Interviewer: How does a binder hold a surface where acidic and greasy side chains share a helix, beside a strand whose backbone offers hydrogen bonds? That is the problem at this site on a DUF3168 domain-containing protein from Streptosporangiales.

The target is: MGSAAAPWPDIEELLLHVLADLTTGTVVTVTPPDLQQHLPVIRVRRLGGSDNRVSDTARVDVDVYAATRAEAHALGEAVRQRLLVAPHVVAGPSGGVIDRVVTEVAPHSVTHPDPGTRRVTATYRTTARRSTSR

The starting nanobody is: QVQLQESGGGLVQAGGSLRLSCAASGSIFRISEMGWYRQAPGKLRELVAAIARDGSANYADSVKGRFTISRDNAKNTVYLQMNSLKAEDTAVYYCNAFSRNRGGMVLYWGQGTQVTVSS

In silico complex, binder last:
């Protein structure tokens, strides 16, 4: 009969799928060491969260790295606008449903050590379900 | 590192069919999913179809019943069979791959192949 419950979906993986078409660059969970050569980059990082047996609630940082301030802010806002149009259904082995996204910290510039790279960050609270229905 | 090479695009009449191919090379063992996206002029890139290593697939509503994604694991190649093509299917079609490793997840893109559907 297998496990008593399916694992919660990997919110970072779900968000990579949801955000994939926002840029011709790449979407990652860890920035590459030669970041300037890969711009623009969207990075998704889970900070923590909780669950209530039905839903997994996660706090997630989404960072945008770009060559210019304008590009970084435009892409950061595009991420916010994409995420606020919930729900997002992701099919396949990494599948799940993101039912709700709330902006906790709106997109804003942060200092990045490399002066050739502009960074915009935002924090979201996401609610996702297990893909247990058939 | 993963490299993706698309082929099979071209000009086709409405109602016709076309098959796209995407060959993956490099560190292909870590690929968990491959897919096709498309981008028409002046529009955002959108998902068309995706397929996981186990063969499970998903499709955009606009192409369900007309397009079929499949994979040949021996050749590390995914295919998109496009039937009953319409003018609104005209776009550059991009292959992508999601790769997982201990250091995280990375999305790779191919260079794209043009599909033009004429009336």
């Amino acid at each position: 009969m297998g496990s008593a419950a399916a694992p919660w979906p990997d919110i970072e993986e779900l968000l990579l799928h949801v955000l994939a078409d926002l840029t011709t660059g790449t979407v990652v969970t860890v920035t590459p060491p030669d970041l300037q050569q890969h711009l623009p980059v969207i990075r998704v990082r889970r900070l923590g969260g909780s669950d209530n047996r039905v839903s997994d609630t996660a706090r997630v940082d989404v960072d945008v790295y770009a060559a210019t301030r304008a590009e970084a802010h435009a892409l950061g806002e595009a991420v916010r606008q994409r995420l606020l149009v919930a729900p997002h259904v992701v099919a396949g082995p990494s599948g799940g449903v993101i039912d709700r996204v709330v902006t906790e910290v709106a997109p804003h510039s942060v200092t990045h050590p490399d002066p050739g790279t502009r960074r915009v960050t935002a924090t979201y609270r996401t609610t996702a379900r297990r893909s247990t229905s058939r | 590192q993963v490299q993706l090479q698309e082929s099979g695009g071209g000009l086709v009449q409405a109602g016709g069919s076309l098959r796209l191919s995407c060959a993956a090379s490099g560190s292909i063992f870590r690929i968990s999913e491959m897919g096709w996206y498309r981008q028409a002029p002046g529009k955002l890139r959108e998902l068309v179809a995706a397929i996981a290593r186990d063969g499970s697939a998903n499709y955009a509503d606009s192409v369900k019943g007309r397009f079929t994604i499949s994979r040949d694991n021996a050749k590390n190649t995914v295919y998109l069979q496009m039937n009953s093509l319409k003018a609104e299917d005209t776009a550059v079609y991009y292959c992508n791959a999601f790769s997982r490793n201990r250091g995280g997840m990375v999305l790779y893109w191919g260079q794209g192949t043009q599909v033009t559907v004429s009336s």

Designer: All structures and binding outcomes here are computational estimates, with nothing measured. Numbering is sequential along each chain, not by an antibody scheme. Initially, the binder's CDR3 loop runs along target residues 26 to 29 and reaches the helix, while CDR2 meets a target loop at Ala91.

Interviewer: Does F98Y make a stronger binder or a weaker one?

Designer: A weaker one, by prediction. Phe98 in CDR3 rests against target Leu16 and His17, and with tyrosine the binder cannot be placed reliably. The added hydroxyl may be awkward to accommodate in this sequence. The starting design remains the incumbent, our best so far.

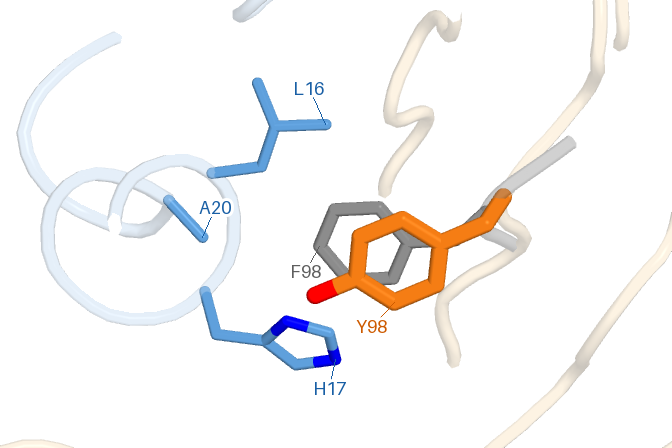
F98Y is shown by target Leu16, His17 and Ala20, with the old side chain gray, the new one orange and the target blue. Only one of the repeated predictions is pictured each time, with dashes for its possible hydrogen bonds; some don't hold up in repeat predictions, and the text doesn't count them.

Interviewer: How would A57T+N58Y+F98Y+G103D change engagement with the target?

Designer: It greatly strengthens predicted engagement, making this the incumbent. In CDR2, Asn58 met target Ala91, whereas Tyr58 spreads across Val90, Gly92 and Pro93. Binder Ala50 also gains Pro93, which Thr57 only grazes, while Tyr98 and Asp103 keep their predecessors' contacts. An aromatic ring against glycine and proline is a plausible benefit, but no mutation can take sole credit. Notably, Tyr98 is accommodated in this company.

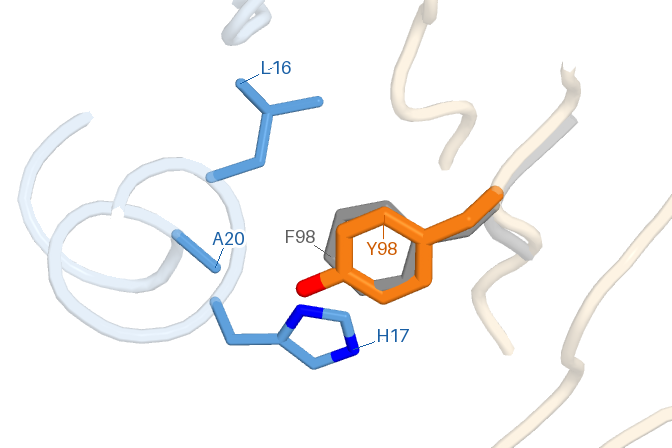
F98Y is shown with target Leu16, His17 and Ala20.

Interviewer: What is the expected outcome of L107S?

Designer: Greatly diminished predicted binding. Leu107 in CDR3 nestles against target Ala20 and Val27, and its backbone hydrogen-bonds to Thr26 and Val27. Serine yields no dependable complex, probably because it is too small and polar for that patch.

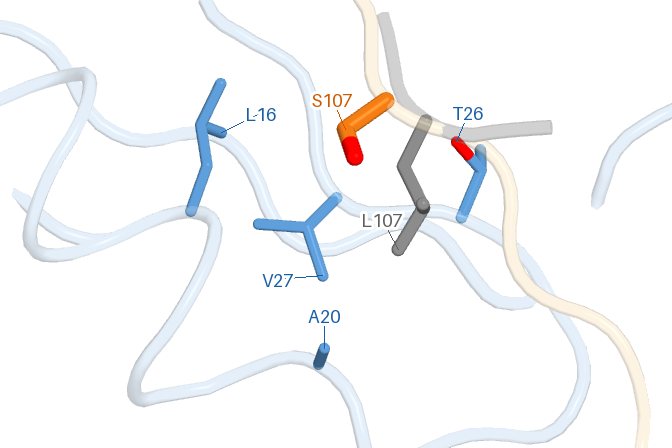
L107S appears beside target Leu16, Ala20, Thr26 and Val27.

Interviewer: After R30T, how well does the nanobody bind?

Designer: Better than before, the prediction says, so Thr30 is carried forward in the incumbent. Neither arginine nor threonine at this CDR1 position keeps a steady hold on the target, so the contacts don't explain the gain.

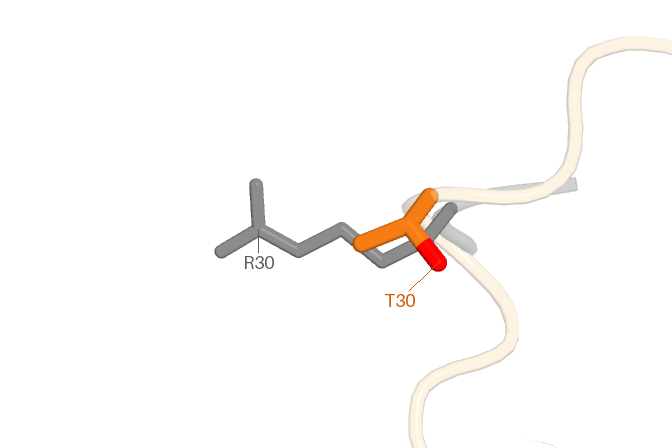
R30T is shown with no target residue close enough to draw.

Interviewer: Could F29W+Y58N+M105I+V106I cost the binder some grip?

Designer: Yes, the modelled grip loosens sharply. Asn58 keeps target Ala91 but gives up Gly92 and Pro93, and binder Glu33 and Ala50 lose Pro93 too. Ile105 retains its backbone bonds to target Thr29 but trades packing against Glu12 and Thr29 for Leu16. Ile106 adds target Val30, and binder position 29 stays out of contact. Poorer coverage of the target loop may contribute, though the effects cannot be separated.

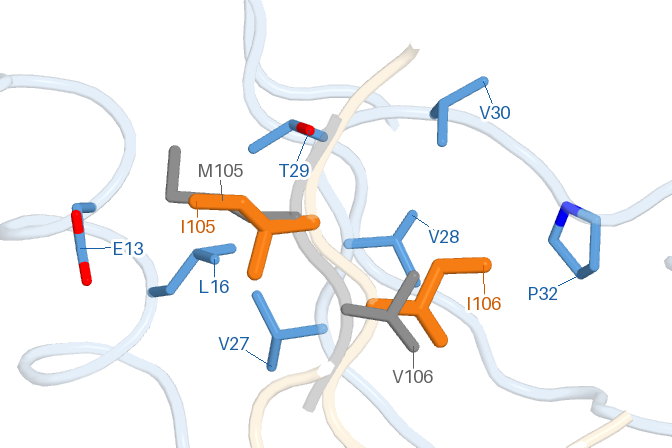
M105I+V106I is shown with target Glu13, Leu16, Val28, Thr29, Val30 and their neighbours.

Interviewer: Rank Y98W against the incumbent: which binds more strongly?

Designer: Neither; their predictions look equivalent. Trp98 keeps target Leu16 and His17, adds Ala20 and Val27, and hydrogen-bonds to His17. Meanwhile, binder Met105 exchanges packing against target Glu12 and Thr29 for Leu16, so gains and losses may cancel. Tyr98 stays.

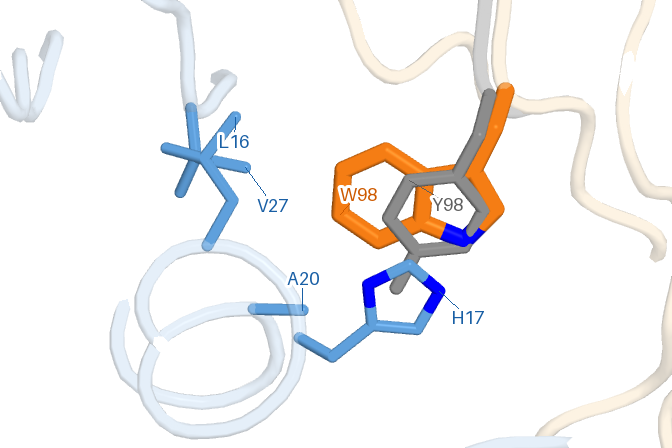
Y98W appears with target Leu16, His17, Ala20 and Val27.

Interviewer: Is the F29W+A52T+S56I+V106I candidate stronger or weaker?

Designer: Much weaker, as computed. Binder position 29 remains off the target, positions 52 and 56 in CDR2 still respectively meet and graze target Pro93, and Ile106 meets target Val28 as valine did. Every replacement adds bulk, but the unchanged contacts leave the drop unexplained.

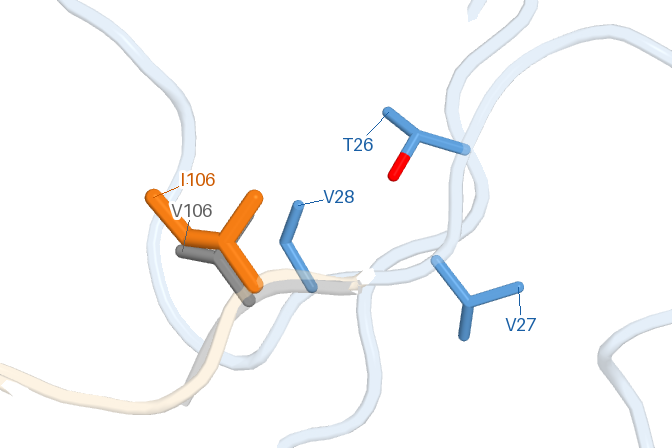
V106I is shown beside target Thr26, Val27 and Val28.

Interviewer: What would R100K+M105N+V106S+Y108F do to engagement?

Designer: It is predicted to weaken it greatly. Arg100 in CDR3 forms salt bridges with target Asp10 and Glu13, which lysine loses despite its matching charge. Asn105 keeps the backbone bonds to target Thr29 without methionine's packing, and Ser106 only skims target Val27 and Val28. Phe108 gains target Thr26, but that seems poor compensation for losing both charge pairing and nonpolar contact.

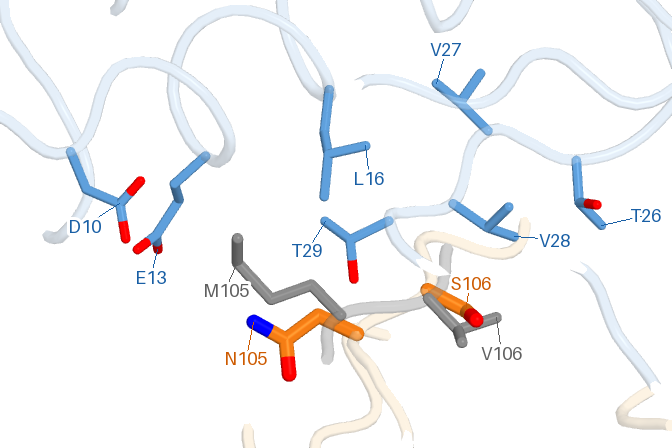
M105N+V106S appears with target Asp10, Glu13, Leu16 and Thr26 through Thr29.

Interviewer: What binding outcome should we expect from V106L?

Designer: Much poorer predicted binding. Leucine meets target Val28 just as valine does, and binder Met105 gains target Leu16, so no lost contact explains it. Valine branches close to the backbone and favors an extended chain, which may help CDR3 lie along the target strand.

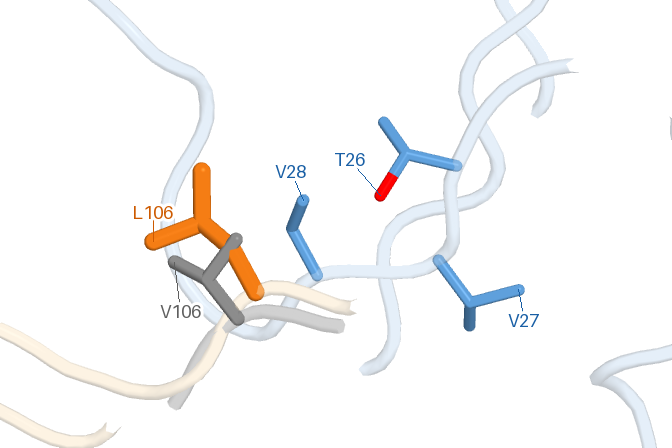
V106L is shown with target Thr26, Val27 and Val28.

Interviewer: How well does it bind after G104A?

Designer: Less well, according to the prediction. Gly104 in CDR3 brushes target Thr29 and Val30, while alanine settles against Val30. Binder Glu33 and Trp109 gain hydrogen bonds, but Tyr58 loses target Pro93. Perhaps glycine's flexibility lets the whole binder sit better.

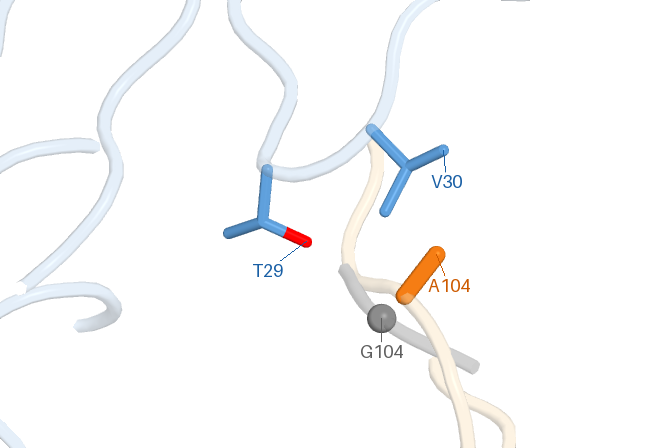
G104A appears next to target Thr29 and Val30.

Interviewer: Could E33M+I51R+R100Y+M105H cost it any grip?

Designer: Yes, the predicted grip is far looser, and no trustworthy arrangement emerges. The mutations remove side chains with distinct jobs: Glu33 in CDR1 hydrogen-bonds to target His17, Arg100 pairs with the target's acids, and Met105 lies against target Glu12, Glu13 and Thr29. Ile51 only grazes target Pro93, though arginine there might disturb the nanobody's fold. Any of these could matter.

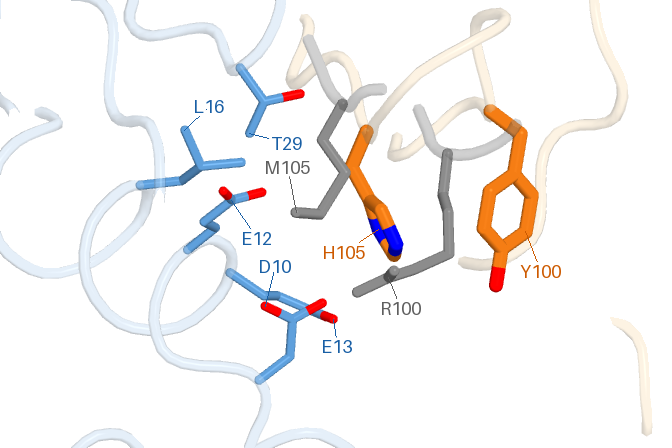
R100Y+M105H is shown with target Asp10, Glu12, Glu13, Leu16 and Thr29.

Interviewer: Which binds more strongly, R53S+T57I+Y58N+V106I or the incumbent?

Designer: The incumbent, by a wide computed margin. Asn58 retains only Pro93 of the target loop, losing Ala91 and Gly92, while contacts at binder positions 53, 57 and 106 are unchanged. That again suggests the tyrosine ring is useful, although V106I accompanies its removal both times.

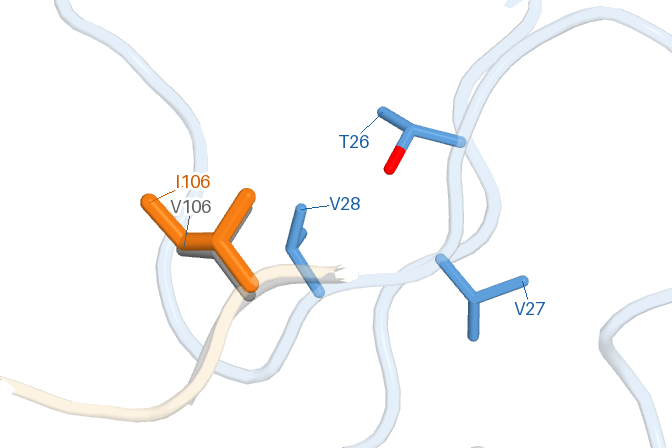
V106I appears alongside target Thr26, Val27 and Val28.

Interviewer: Which describes L107P better, stronger or weaker?

Designer: Far weaker in the prediction, with no reliable placement. Leu107 pairs its backbone with target Val27. Proline lacks an amide hydrogen and constrains the chain, so it probably disrupts that pairing along with leucine's fit against target Ala20 and Val27.

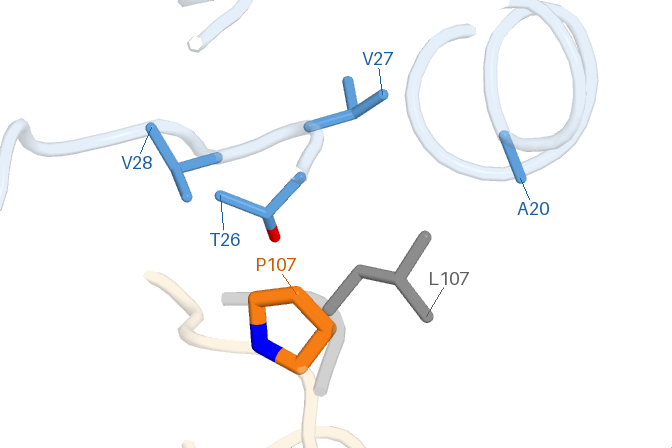
L107P is shown by target Ala20, Thr26, Val27 and Val28.

Interviewer: How would Y98S alter engagement?

Designer: Modelled engagement weakens severely. Tyr98 covers target Leu16 and His17, whereas serine makes no lasting contact. Binder Leu107 picks up both residues, but Glu33 loses its packing against target His17, and Ala52 loses target Pro93. This face of the helix seems to need a large side chain over it.

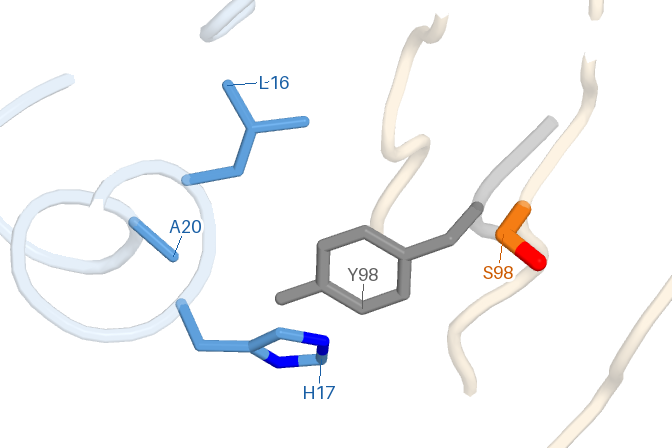
Y98S appears with target Leu16, His17 and Ala20.

Interviewer: What do you expect from A50F+S56G+Y98R+L107M?

Designer: Predicted binding falls steeply, and the complex is too uncertain to read. Arg98 would bring charge beside target Leu16, Phe50 might crowd target Pro93 where alanine fits, and Met107 reshapes the side chain facing target Ala20 and Val27. Gly56 replaces a marginal contact. The cause cannot be isolated.

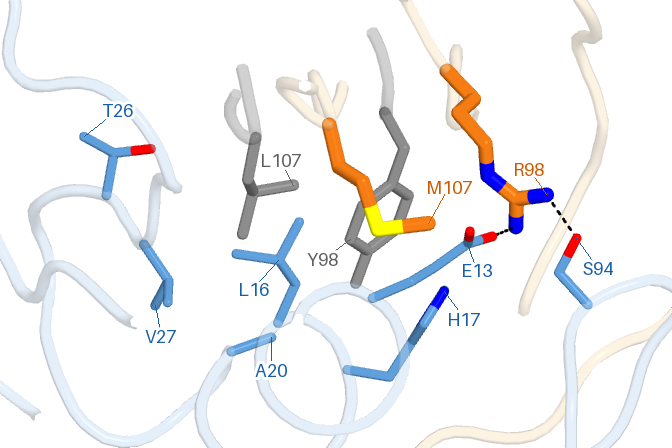
Y98R+L107M is shown with target residues including Leu16, His17, Ala20 and Val27.

Interviewer: After Y98W+G104R+V106I+L107H, how well does the candidate bind?

Designer: Far less well, by prediction, and without a credible binding position. Trp98 is tolerated alone, which points toward the other mutations or their combination. His107 would put a polar ring by target Ala20 and Val27, and Arg104 replaces a flexible glycine near target Val30.

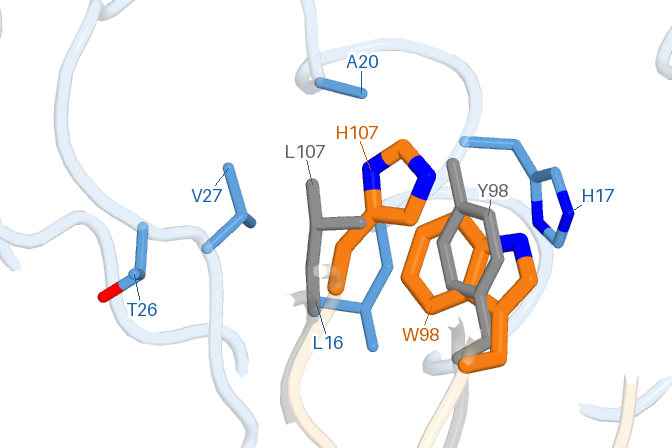
Y98W+L107H appears with target Leu16, His17, Ala20, Thr26 and Val27.

Interviewer: Could S56T+Y58A+L107F+Y108M cost some grip?

Designer: Yes, a great deal of its computed grip. Ala58 reaches only Gly92 of the target loop. Phe107 keeps target Ala20 and the backbone pairing with Val27, but loses the Val27 packing and the Thr26 hydrogen bond. Binder positions 56 and 108 remain peripheral. A poorer fit at both loop and strand may be responsible.

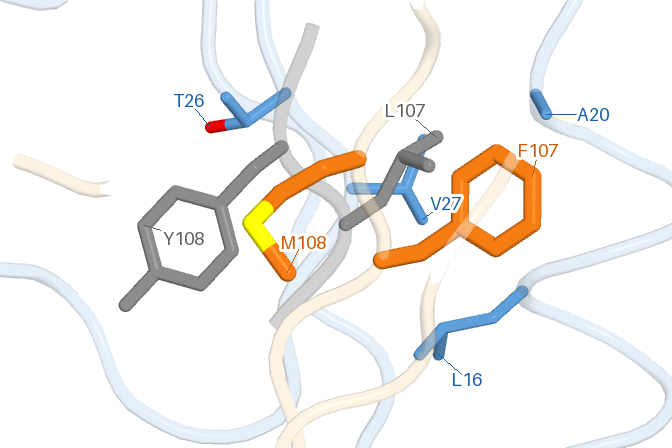
L107F+Y108M is shown beside target Leu16, Ala20, Thr26 and Val27.

Interviewer: How does E33G+A52Y+Y58W+L107F rank against the incumbent?

Designer: The incumbent is predicted to bind far more strongly. Gly33 loses the hydrogen bond to target His17. Tyr52 covers target Gly92 and Pro93 while Trp58 keeps only Ala91, and Phe107 trades packing against target Val27 for His17. The larger rings appear to redistribute contacts without making up for what is lost.

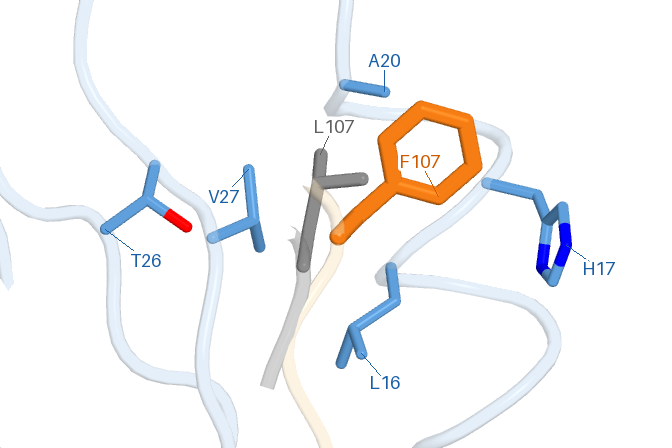
L107F appears with target Leu16, His17, Ala20, Thr26 and Val27.

Interviewer: Which design is best overall?

Designer: The one carrying R30T+A57T+N58Y+F98Y+G103D. It is predicted to bind far better than the start, with a confidently modelled interface.

Its sequence is: QVQLQESGGGLVQAGGSLRLSCAASGSIFTISEMGWYRQAPGKLRELVAAIARDGSTYYADSVKGRFTISRDNAKNTVYLQMNSLKAEDTAVYYCNAYSRNRDGMVLYWGQGTQVTVSS

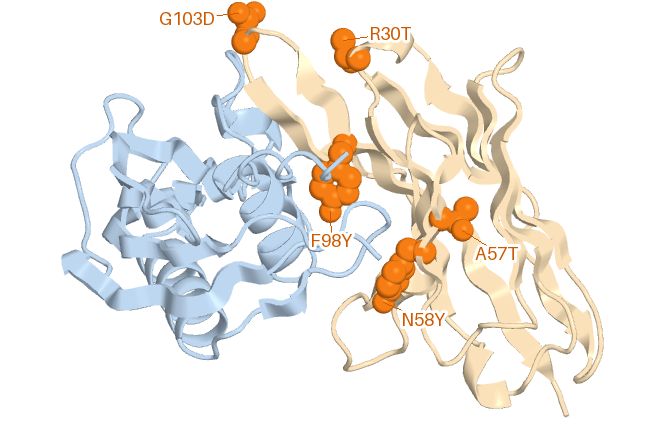
The final complex shows the target in pale blue and the binder in pale orange, with side chains that differ from the start as orange spheres.

Interviewer: So what does this target want from a binder?

Designer: The predictions favor a CDR3 that pairs its backbone with target Val27 and Thr29 while supplying well-fitted nonpolar side chains: Met105, Val106 and Leu107, preceded by flexible Gly104. Over target Leu16 and His17, they favor an aromatic residue at binder position 98, with tyrosine and tryptophan comparable.

They also favor binder Tyr58 across the target's Ala91 to Pro93 loop, with small residues at binder positions 50 and 52, Arg100 against target Asp10 and Glu13, and Glu33 bonded to target His17, although that evidence comes from combined mutations. Binder Thr30 is preferred to arginine for no visible reason.

In the binder, they argue against serine at 98, serine or proline at 107, and even the modest swaps to leucine at 106 or alanine at 104. Extra bulk or extra contacts alone do not promise stronger predicted binding; the favored design meets helix, strand and loop together.